Interviewer: What is the target?

Designer: An Hpt domain protein from Gammaproteobacteria. The site is a mostly helical surface, with nonpolar patches bordered by polar and charged side chains.

Interviewer: The target sequence is: MSHIDTQLLQQYIDMLGLAGIEESVRAFHNVIPDYMEALETNLLAKDSGGFRKQAHKIKGACRSIGFKRLATEMEYFEKAPWSWPEVTQKVASWDSKYQEDRALLDTWLQQAGNG

The starting 94-residue minibinder is: NDKKQEKEVKKLIKKLEILFEKYKKAKKEYKKVKKKSKKEGSSDEEKKKIKKLKKKIKQLENLILHQYELLKAFDDYEIVREFIKKFLKKMAEQ

The predicted pose of the binder on its target:
């Protein structure tokens, strides 16, 4: 799926087992609210440098467990010549994208574990 | 809360340690098979084993990189910063 890096997830399964990747995914879900809160704090303060640094951190976390679409959006926040109204709208819609992609990743792992 | 997150971070550290140990074992086995192959010549069976080990090593390198990048997201924790220093030295030795 273009949202999820299933090749990476399969490599994790091959080397660490399903339980291993599930633990890493859980760690991501446990910290992502705090990381998004920090991003939002930089947004509200209109601190471009801080916002871009936080986006870089979130991008790395997303990529590391296969959240490709979420990582691409964070790369945009990190590197693009965006405007504050534009990124305000995108940050406001983040949770919806996150829940969608989380469901896709969970479904793929469940199917891979059965196969 | 910080203690709950720290417990999860320790699990991530352990996973990277597991991947690194698998990596070291695969590299050691690769060197052994390659050294034997030079002395005795390569059979089809040994060529297949060398290819399989190369693939496994590359997969482990990729996973180590990704798990390392995830762990770096937690560098606010002292245990992460200290682990990363030691880990980079260990990787450089390989």
């Amino acid at each position: 799926m273009s949202h999820i890096d299933t090749q990476l997830l399969q490599q994790y399964i091959d080397m660490l087992g399903l339980a291993g990747i599930e633990e890493s995914v859980r760690a991501f879900h446990n910290v992502i609210p705090d990381y998004m809160e920090a991003l939002e704090t930089n947004l509200l303060a209109k601190d471009s440098g801080g916002f871009r640094k936080q986006a870089h951190k979130i991008k790395g976390a997303c990529r590391s467990i296969g959240f490709k679409r979420l990582a691409t959006e964070m790369e945009y926040f990190e590197k693009a010549p965006w405007s504050w109204p534009e990124v305000t709208q995108k940050v406001a819609s983040w949770d919806s994208k996150y829940q969608e992609d989380r469901a896709l990743l969970d479904t793929w792992l469940q199917q891979a574990g059965n196969g | 809360n910080d203690k709950k997150q720290e417990k999860e971070v320790k699990k991530l550290i352990k996973k990277l340690e597991i991947l690194f140990e698998k990596y070291k074992k695969a590299k050691k086995e690769y060197k052994k098979v390659k050294k034997k192959s030079k002395k005795e010549g390569s059979s089809d069976e040994e060529k297949k084993k060398i290819k399989k080990l190369k693939k496994k090593i590359k997969q482990l390198e990729n996973l180590i990189l990704h798990q390392y990048e995830l762990l770096k997201a937690f560098d606010d924790y002292e245990i992460v910063r200290e682990f990363i220093k030691k880990f980079l030295k260990k990787m450089a030795e390989q």

How should we read the results?

Designer: Every structure and outcome is computed, with no experiment behind it. Each step is compared with the running best. Replacements are always in the binder, whose first and second helices face the target.

Interviewer: We begin with p.Leu12Ile+p.Leu19Phe+p.Lys56Arg+p.Ala73Val. The original residues touch the target's Ser24 and Ala27, Leu16, Met15, and Tyr35, respectively. Does this sacrifice binding strength?

Designer: No, predicted strength is about preserved, and the start remains the running best. The pose shifts. Phe19 adds target Tyr12 and Met15, but Ile12 loses steady contact and Val73 moves to target Lys57. Gains and losses may cancel.

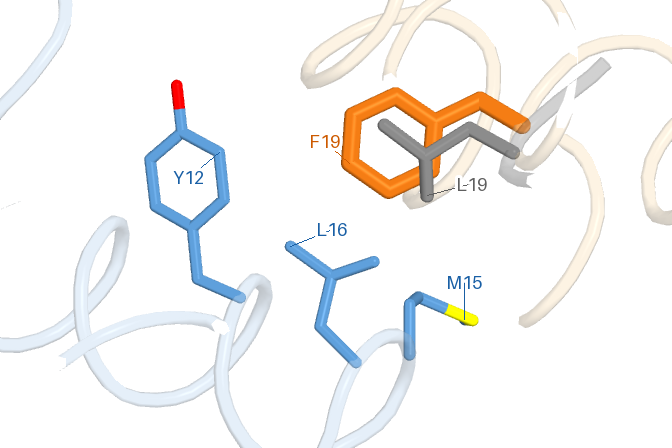
The p.Leu19Phe replacement beside target Tyr12, Met15 and Leu16, with the old side chain gray, the new one orange and target residues blue. The close-ups each come from a single predicted structure, whose polar contacts are dashed; the text counts only contacts that most of the models share.

Interviewer: Binder Leu60 rests on target Met15, and Phe74 on target Val31. State whether p.Leu60Phe+p.Phe74Asp is favourable or unfavourable.

Designer: Strongly unfavourable in prediction, with no reliable placement of the binder. Putting a charge against nonpolar valine may be costly, but the bulkier Phe60 could also be responsible.

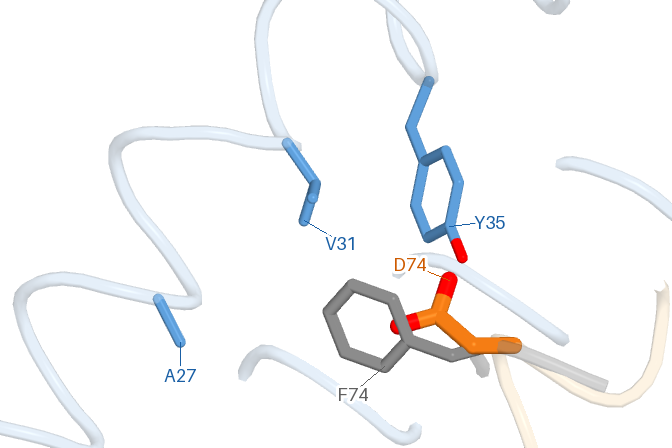
The p.Phe74Asp variant laid onto the earlier pose, near target Ala27, Val31 and Tyr35.

Interviewer: Next is p.Lys15His+p.Leu63Pro+p.Ala73Arg+p.Asp75Arg. Lys15 salt-bridges target Glu23, Leu63 covers target Gln11, Tyr12 and Met15, Ala73 meets target Tyr35, and Asp75 grazes target Lys57. Could you say whether this is favourable?

Designer: No, it is predicted to be far worse, and the model finds no convincing complex. Proline may disrupt the second helix, though no replacement is isolated.

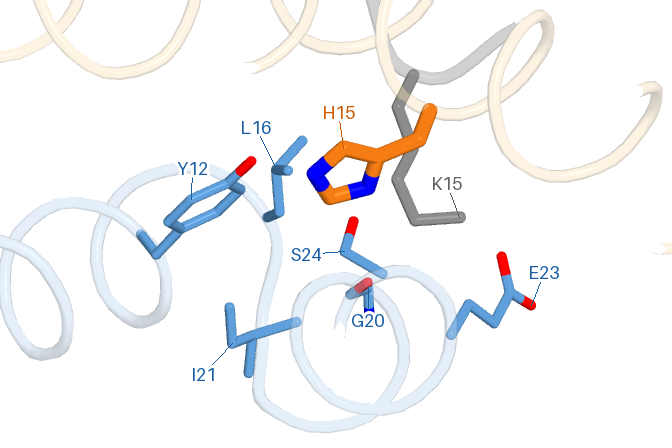
The p.Lys15His replacement near target Leu16, Gly20, Glu23 and Ser24.

Interviewer: Binder His66 lies against target Leu8 and Ser64. Does p.His66Arg sacrifice binding strength?

Designer: No, predicted strength improves, and this becomes the running best. Arginine is longer and more flexible, but it touches the same residues, so the contacts don't explain the gain.

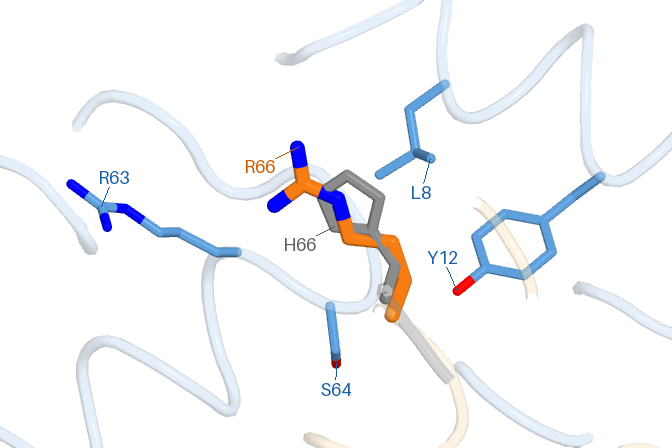
The p.His66Arg replacement among target Leu8, Tyr12, Arg63 and Ser64.

Interviewer: Binder Glu8 salt-bridges target Arg26, Leu19 touches target Leu16, Asn62 hydrogen-bonds to target Gln11, and Arg66 sits as described. State how p.Glu8Ile+p.Leu19Phe+p.Asn62Ser+p.Arg66Lys fares.

Designer: Very unfavourably, by prediction. Ile8 meets target Phe28, Val31, Tyr35 and Ala61, and Phe19 broadens its contact, but Ser62 disengages and Lys66 lacks target Ser64. Added nonpolar contact apparently fails to offset the lost polar interactions.

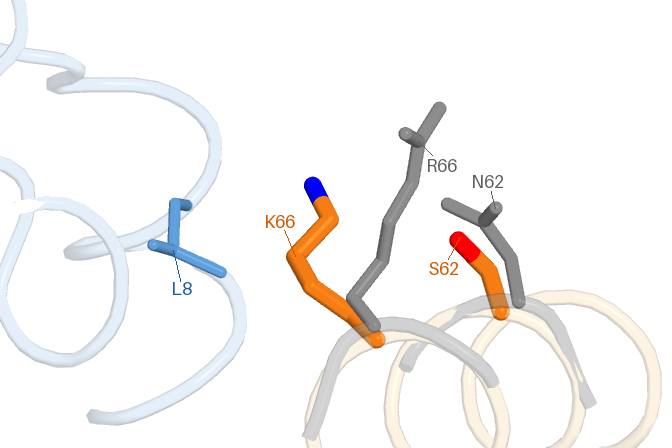
The p.Arg66Lys and p.Asn62Ser replacements near target Leu8, with the old binder laid onto the new pose.

Interviewer: Binder Glu69 only brushes target Gly60 and Ser64. Is p.Glu69Asp a favourable change?

Designer: It looks neutral in the model and is not kept. Asp69 retains the charge and the same faint contacts, suggesting a peripheral position.

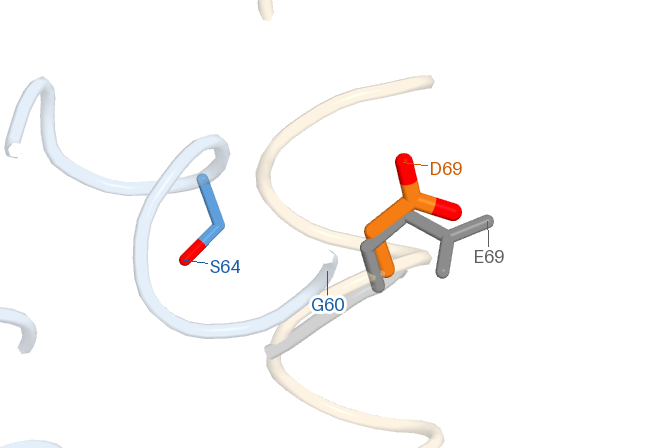
The p.Glu69Asp replacement near target Gly60 and Ser64.

Interviewer: Binder Lys4 has no stable partner, while Lys15 touches target Leu16 and Gly20 and pairs with Glu23. Does p.Lys4Glu+p.Lys15Asn sacrifice binding strength?

Designer: No, computed strength improves, and both enter the running best. Glu4 stays free. Asn15 keeps target Leu16 and hydrogen-bonds to the Gly20 backbone, while binder Lys22 reaches target Met15. A short amide may suit the backbone that glycine leaves exposed, though neither replacement is tested alone.

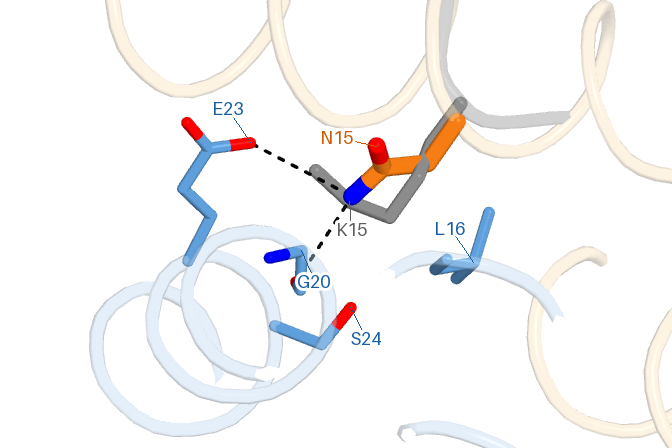
The p.Lys15Asn replacement beside target Leu16, Gly20, Glu23 and Ser24.

Interviewer: Binder Gln67 hydrogen-bonds to target Tyr12 and Ser24, and Lys72 skims target Tyr35. State whether p.Gln67Leu+p.Lys72Leu is favourable or unfavourable.

Designer: Neither; the prediction is about level, so the running best stands. Both leucines make only glancing contact, which suggests that the glutamine's hydrogen bonds are dispensable.

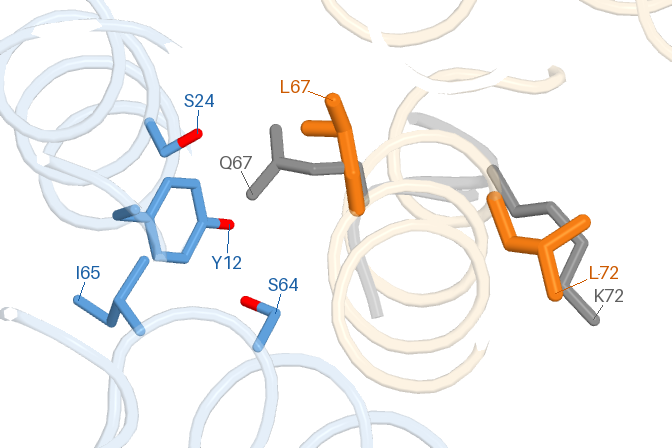
The p.Gln67Leu and p.Lys72Leu replacements, with target Tyr12, Ser24, Ser64 and Ile65.

Interviewer: Consider p.Asn15Ser+p.Gln59Phe+p.Leu60Ile+p.Leu70Ala. The old residues meet the target's Leu16 and Gly20, Gln11, Met15, and Ser24 and Phe28, respectively. Is this favourable?

Designer: No, the prediction is much worse, and the binder's placement becomes uncertain. Shrinking Leu70 could leave a gap over target Phe28, but any of the replacements might contribute.

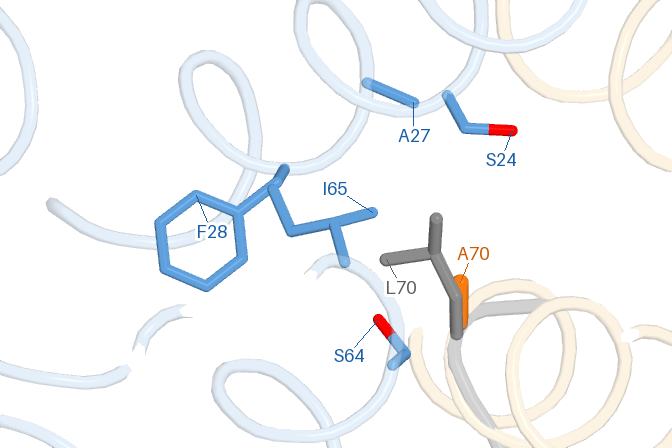
The p.Leu70Ala variant laid onto the earlier pose, near target Ser24, Ala27, Phe28, Ser64 and Ile65.

Interviewer: Binder Glu8 pairs with target Arg26, and Phe74 covers target Ala27 and Val31. Asn62 lightly touches target Leu8 and Gln11, as Glu69 does target Gly60. Does p.Glu8Gln+p.Asn62Phe+p.Glu69Lys+p.Phe74Ala sacrifice binding strength?

Designer: Yes, much predicted strength is sacrificed. Gln8 loses the salt bridge, and Ala74 hardly reaches target Val31. Phe62 settles on target Leu8, which binder Arg66 leaves. Losing the ring at 74 is one plausible cause among several.

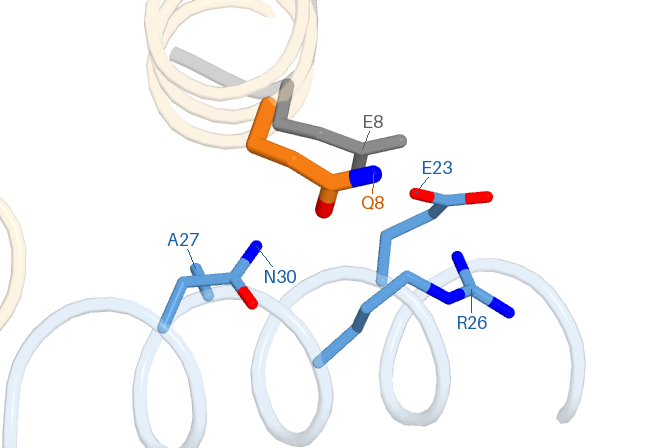
The p.Glu8Gln replacement near target Glu23, Arg26, Ala27 and Asn30.

Interviewer: Binder Leu63 nestles against target Gln11, Tyr12 and Met15. State whether p.Leu63Arg is favourable or unfavourable.

Designer: Sharply unfavourable in prediction, with no dependable pose. This replacement comes alone, so the loss belongs to it. The largely nonpolar patch probably cannot accommodate a long, charged side chain.

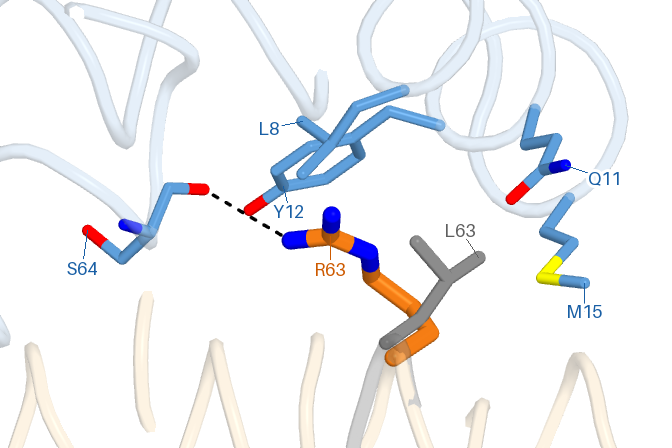
The p.Leu63Arg replacement among target Leu8, Gln11, Tyr12, Met15 and Ser64.

Interviewer: Binder Lys22 leans on target Met15, and Ser43, in a loop, has no lasting target contact. Could you say whether p.Lys22Ile+p.Ser43Gly is favourable?

Designer: It is predicted to be neutral and is not kept. Ile22 still touches target Met15, and Gly43 stays clear. Lysine's hydrocarbon stem may already do what isoleucine can.

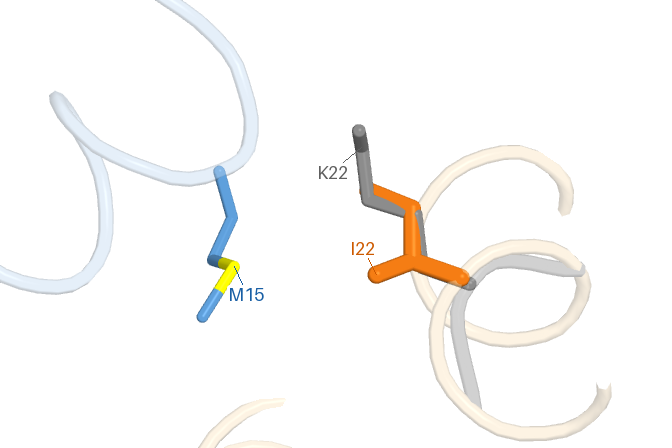
The p.Lys22Ile replacement beside target Met15.

Interviewer: Binder Glu8 pairs with target Arg26, Gln59 touches target Gln11, Gln67 bonds to target Tyr12 and Ser24, and Lys90 has no steady partner. Does p.Glu8Asp+p.Gln59Ile+p.Gln67Leu+p.Lys90Ala sacrifice binding strength?

Designer: No, modelled strength improves, and all four join the running best. Asp8 touches target Ala27 and hydrogen-bonds to Asn30, whose backbone now bonds to binder Gln5. Ile59 lies on target Gln11, Leu67 on target Tyr12, and Ala90 stays free. Better packing and rearranged hydrogen bonds may both help, but the credit cannot be divided.

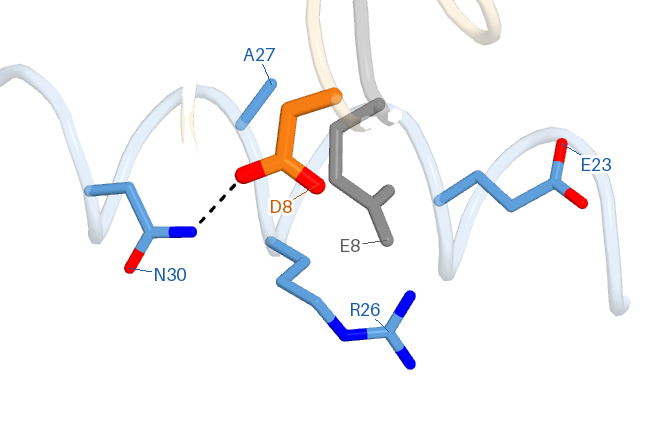
The p.Glu8Asp replacement near target Glu23, Arg26, Ala27 and Asn30.

Interviewer: With binder Asp8 against target Ala27 and Asn30, state whether p.Asp8Asn is favourable or unfavourable.

Designer: Neither; it looks neutral in prediction, and Asp8 stays. Asn8 moves to target Arg26, and binder Gln5 loses its bonds to target Asn30 and Asp34. So neither those bonds nor the charge at 8 seems essential.

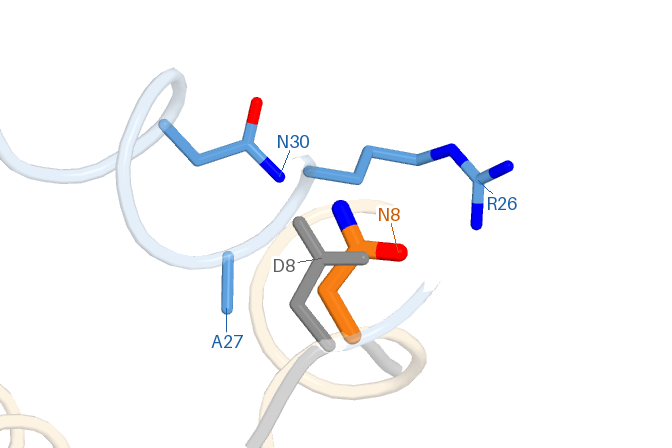
The p.Asp8Asn replacement near target Arg26, Ala27 and Asn30.

Interviewer: Binder Lys11 rests against target Glu23. Is p.Lys11Ala favourable?

Designer: The prediction is neither favourable nor harmful, so Lys11 remains. Ala11 still touches target Glu23, although binder Asn15 loses its bond there. The lysine's charge seems to add little.

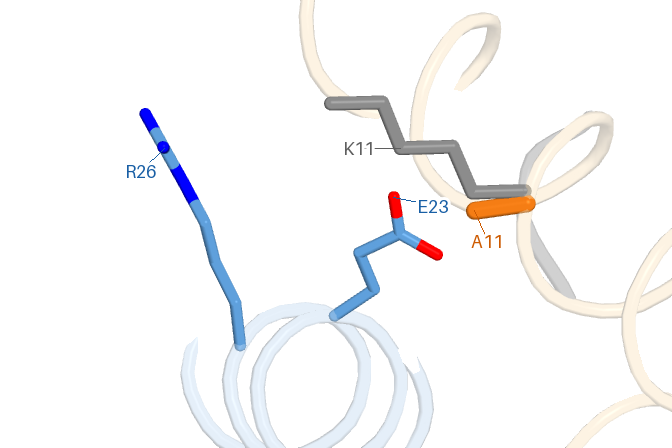
The p.Lys11Ala replacement near target Glu23 and Arg26.

Interviewer: Binder Asp8 bonds to target Asn30, Ile18 and Leu19 contact target Leu16, and Leu60 contacts target Met15. Does p.Asp8Asn+p.Ile18Leu+p.Leu19Glu+p.Leu60His sacrifice binding strength?

Designer: Yes, predicted strength falls. Asn8 and Leu18 make only light contact, while Glu19 and His60 put polar groups against target Leu16 and Met15. Since Asn8 alone is neutral, poorer nonpolar packing is the likelier cause.

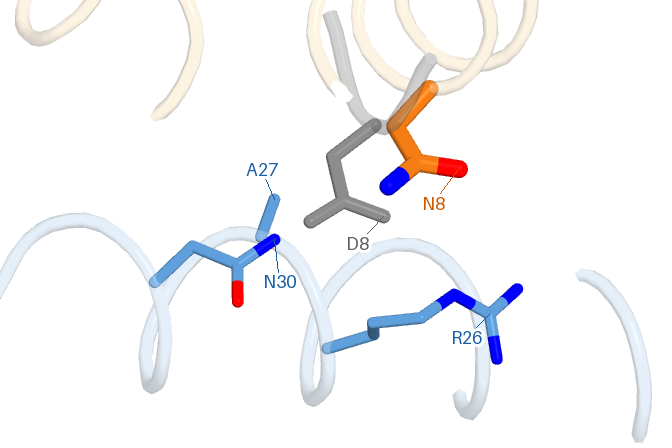
The p.Asp8Asn replacement with target Arg26, Ala27 and Asn30.

Interviewer: Binder Gln5 hydrogen-bonds to target Asn30 and Asp34, and Leu70 sits on target Phe28. State whether p.Gln5Arg+p.Leu70Glu is favourable or unfavourable.

Designer: Heavily unfavourable, as computed. Arg5 gains a salt bridge with target Asp34, and Glu70 bonds to target Ser24 but leaves Phe28. Binder Asn15 also loses its bonds to target Gly20 and Ser24. Burying a carboxylate may cost more than the new bonds repay.

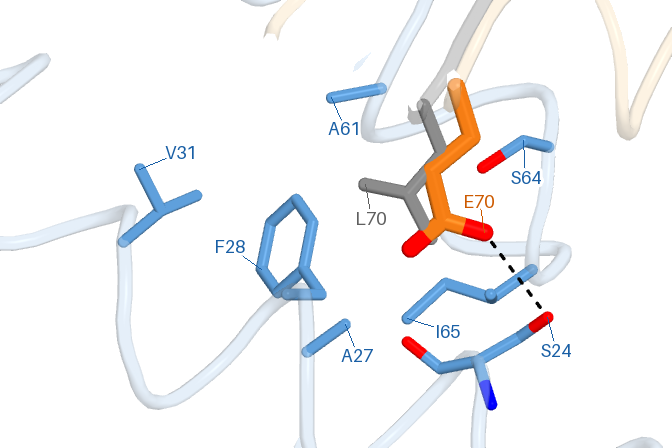
The p.Leu70Glu replacement among target Ser24, Ala27, Phe28, Val31, Ala61, Ser64 and Ile65.

Interviewer: Which design is best overall?

Designer: The one carrying p.Lys4Glu+p.Glu8Asp+p.Lys15Asn+p.Gln59Ile+p.His66Arg+p.Gln67Leu+p.Lys90Ala. It is predicted to be far better than the start, with a confidently modelled interface.

Its sequence is: NDKEQEKDVKKLIKNLEILFEKYKKAKKEYKKVKKKSKKEGSSDEEKKKIKKLKKKIKILENLILRLYELLKAFDDYEIVREFIKKFLKAMAEQ

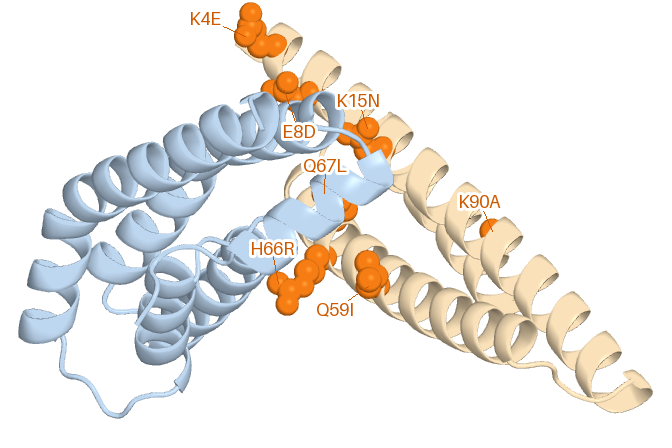
The final complex, with the target pale blue, the binder pale orange and side chains that differ from the start as orange spheres.

Interviewer: What does this target want from a binder?

Designer: The predictions favor a nonpolar core. Binder Leu63 covers target Tyr12 and Met15, Ile18, Leu19 and Leu60 cover target Leu16 and Met15, Leu70 meets target Phe28, and Phe74 meets target Ala27 and Val31. Around that core they favor arginine at binder position 66, against target Leu8 and Ser64, and, less certainly, asparagine at 15, bonding to the target's Gly20 backbone. Binder positions 11, 22 and 69 tolerate the replacements tried, and 8 accepts aspartate or asparagine.

They argue most clearly against arginine at binder position 63. On evidence from combined replacements, they also disfavor proline there, polar groups at 19 and 60, and charged or tiny side chains at 70 and 74.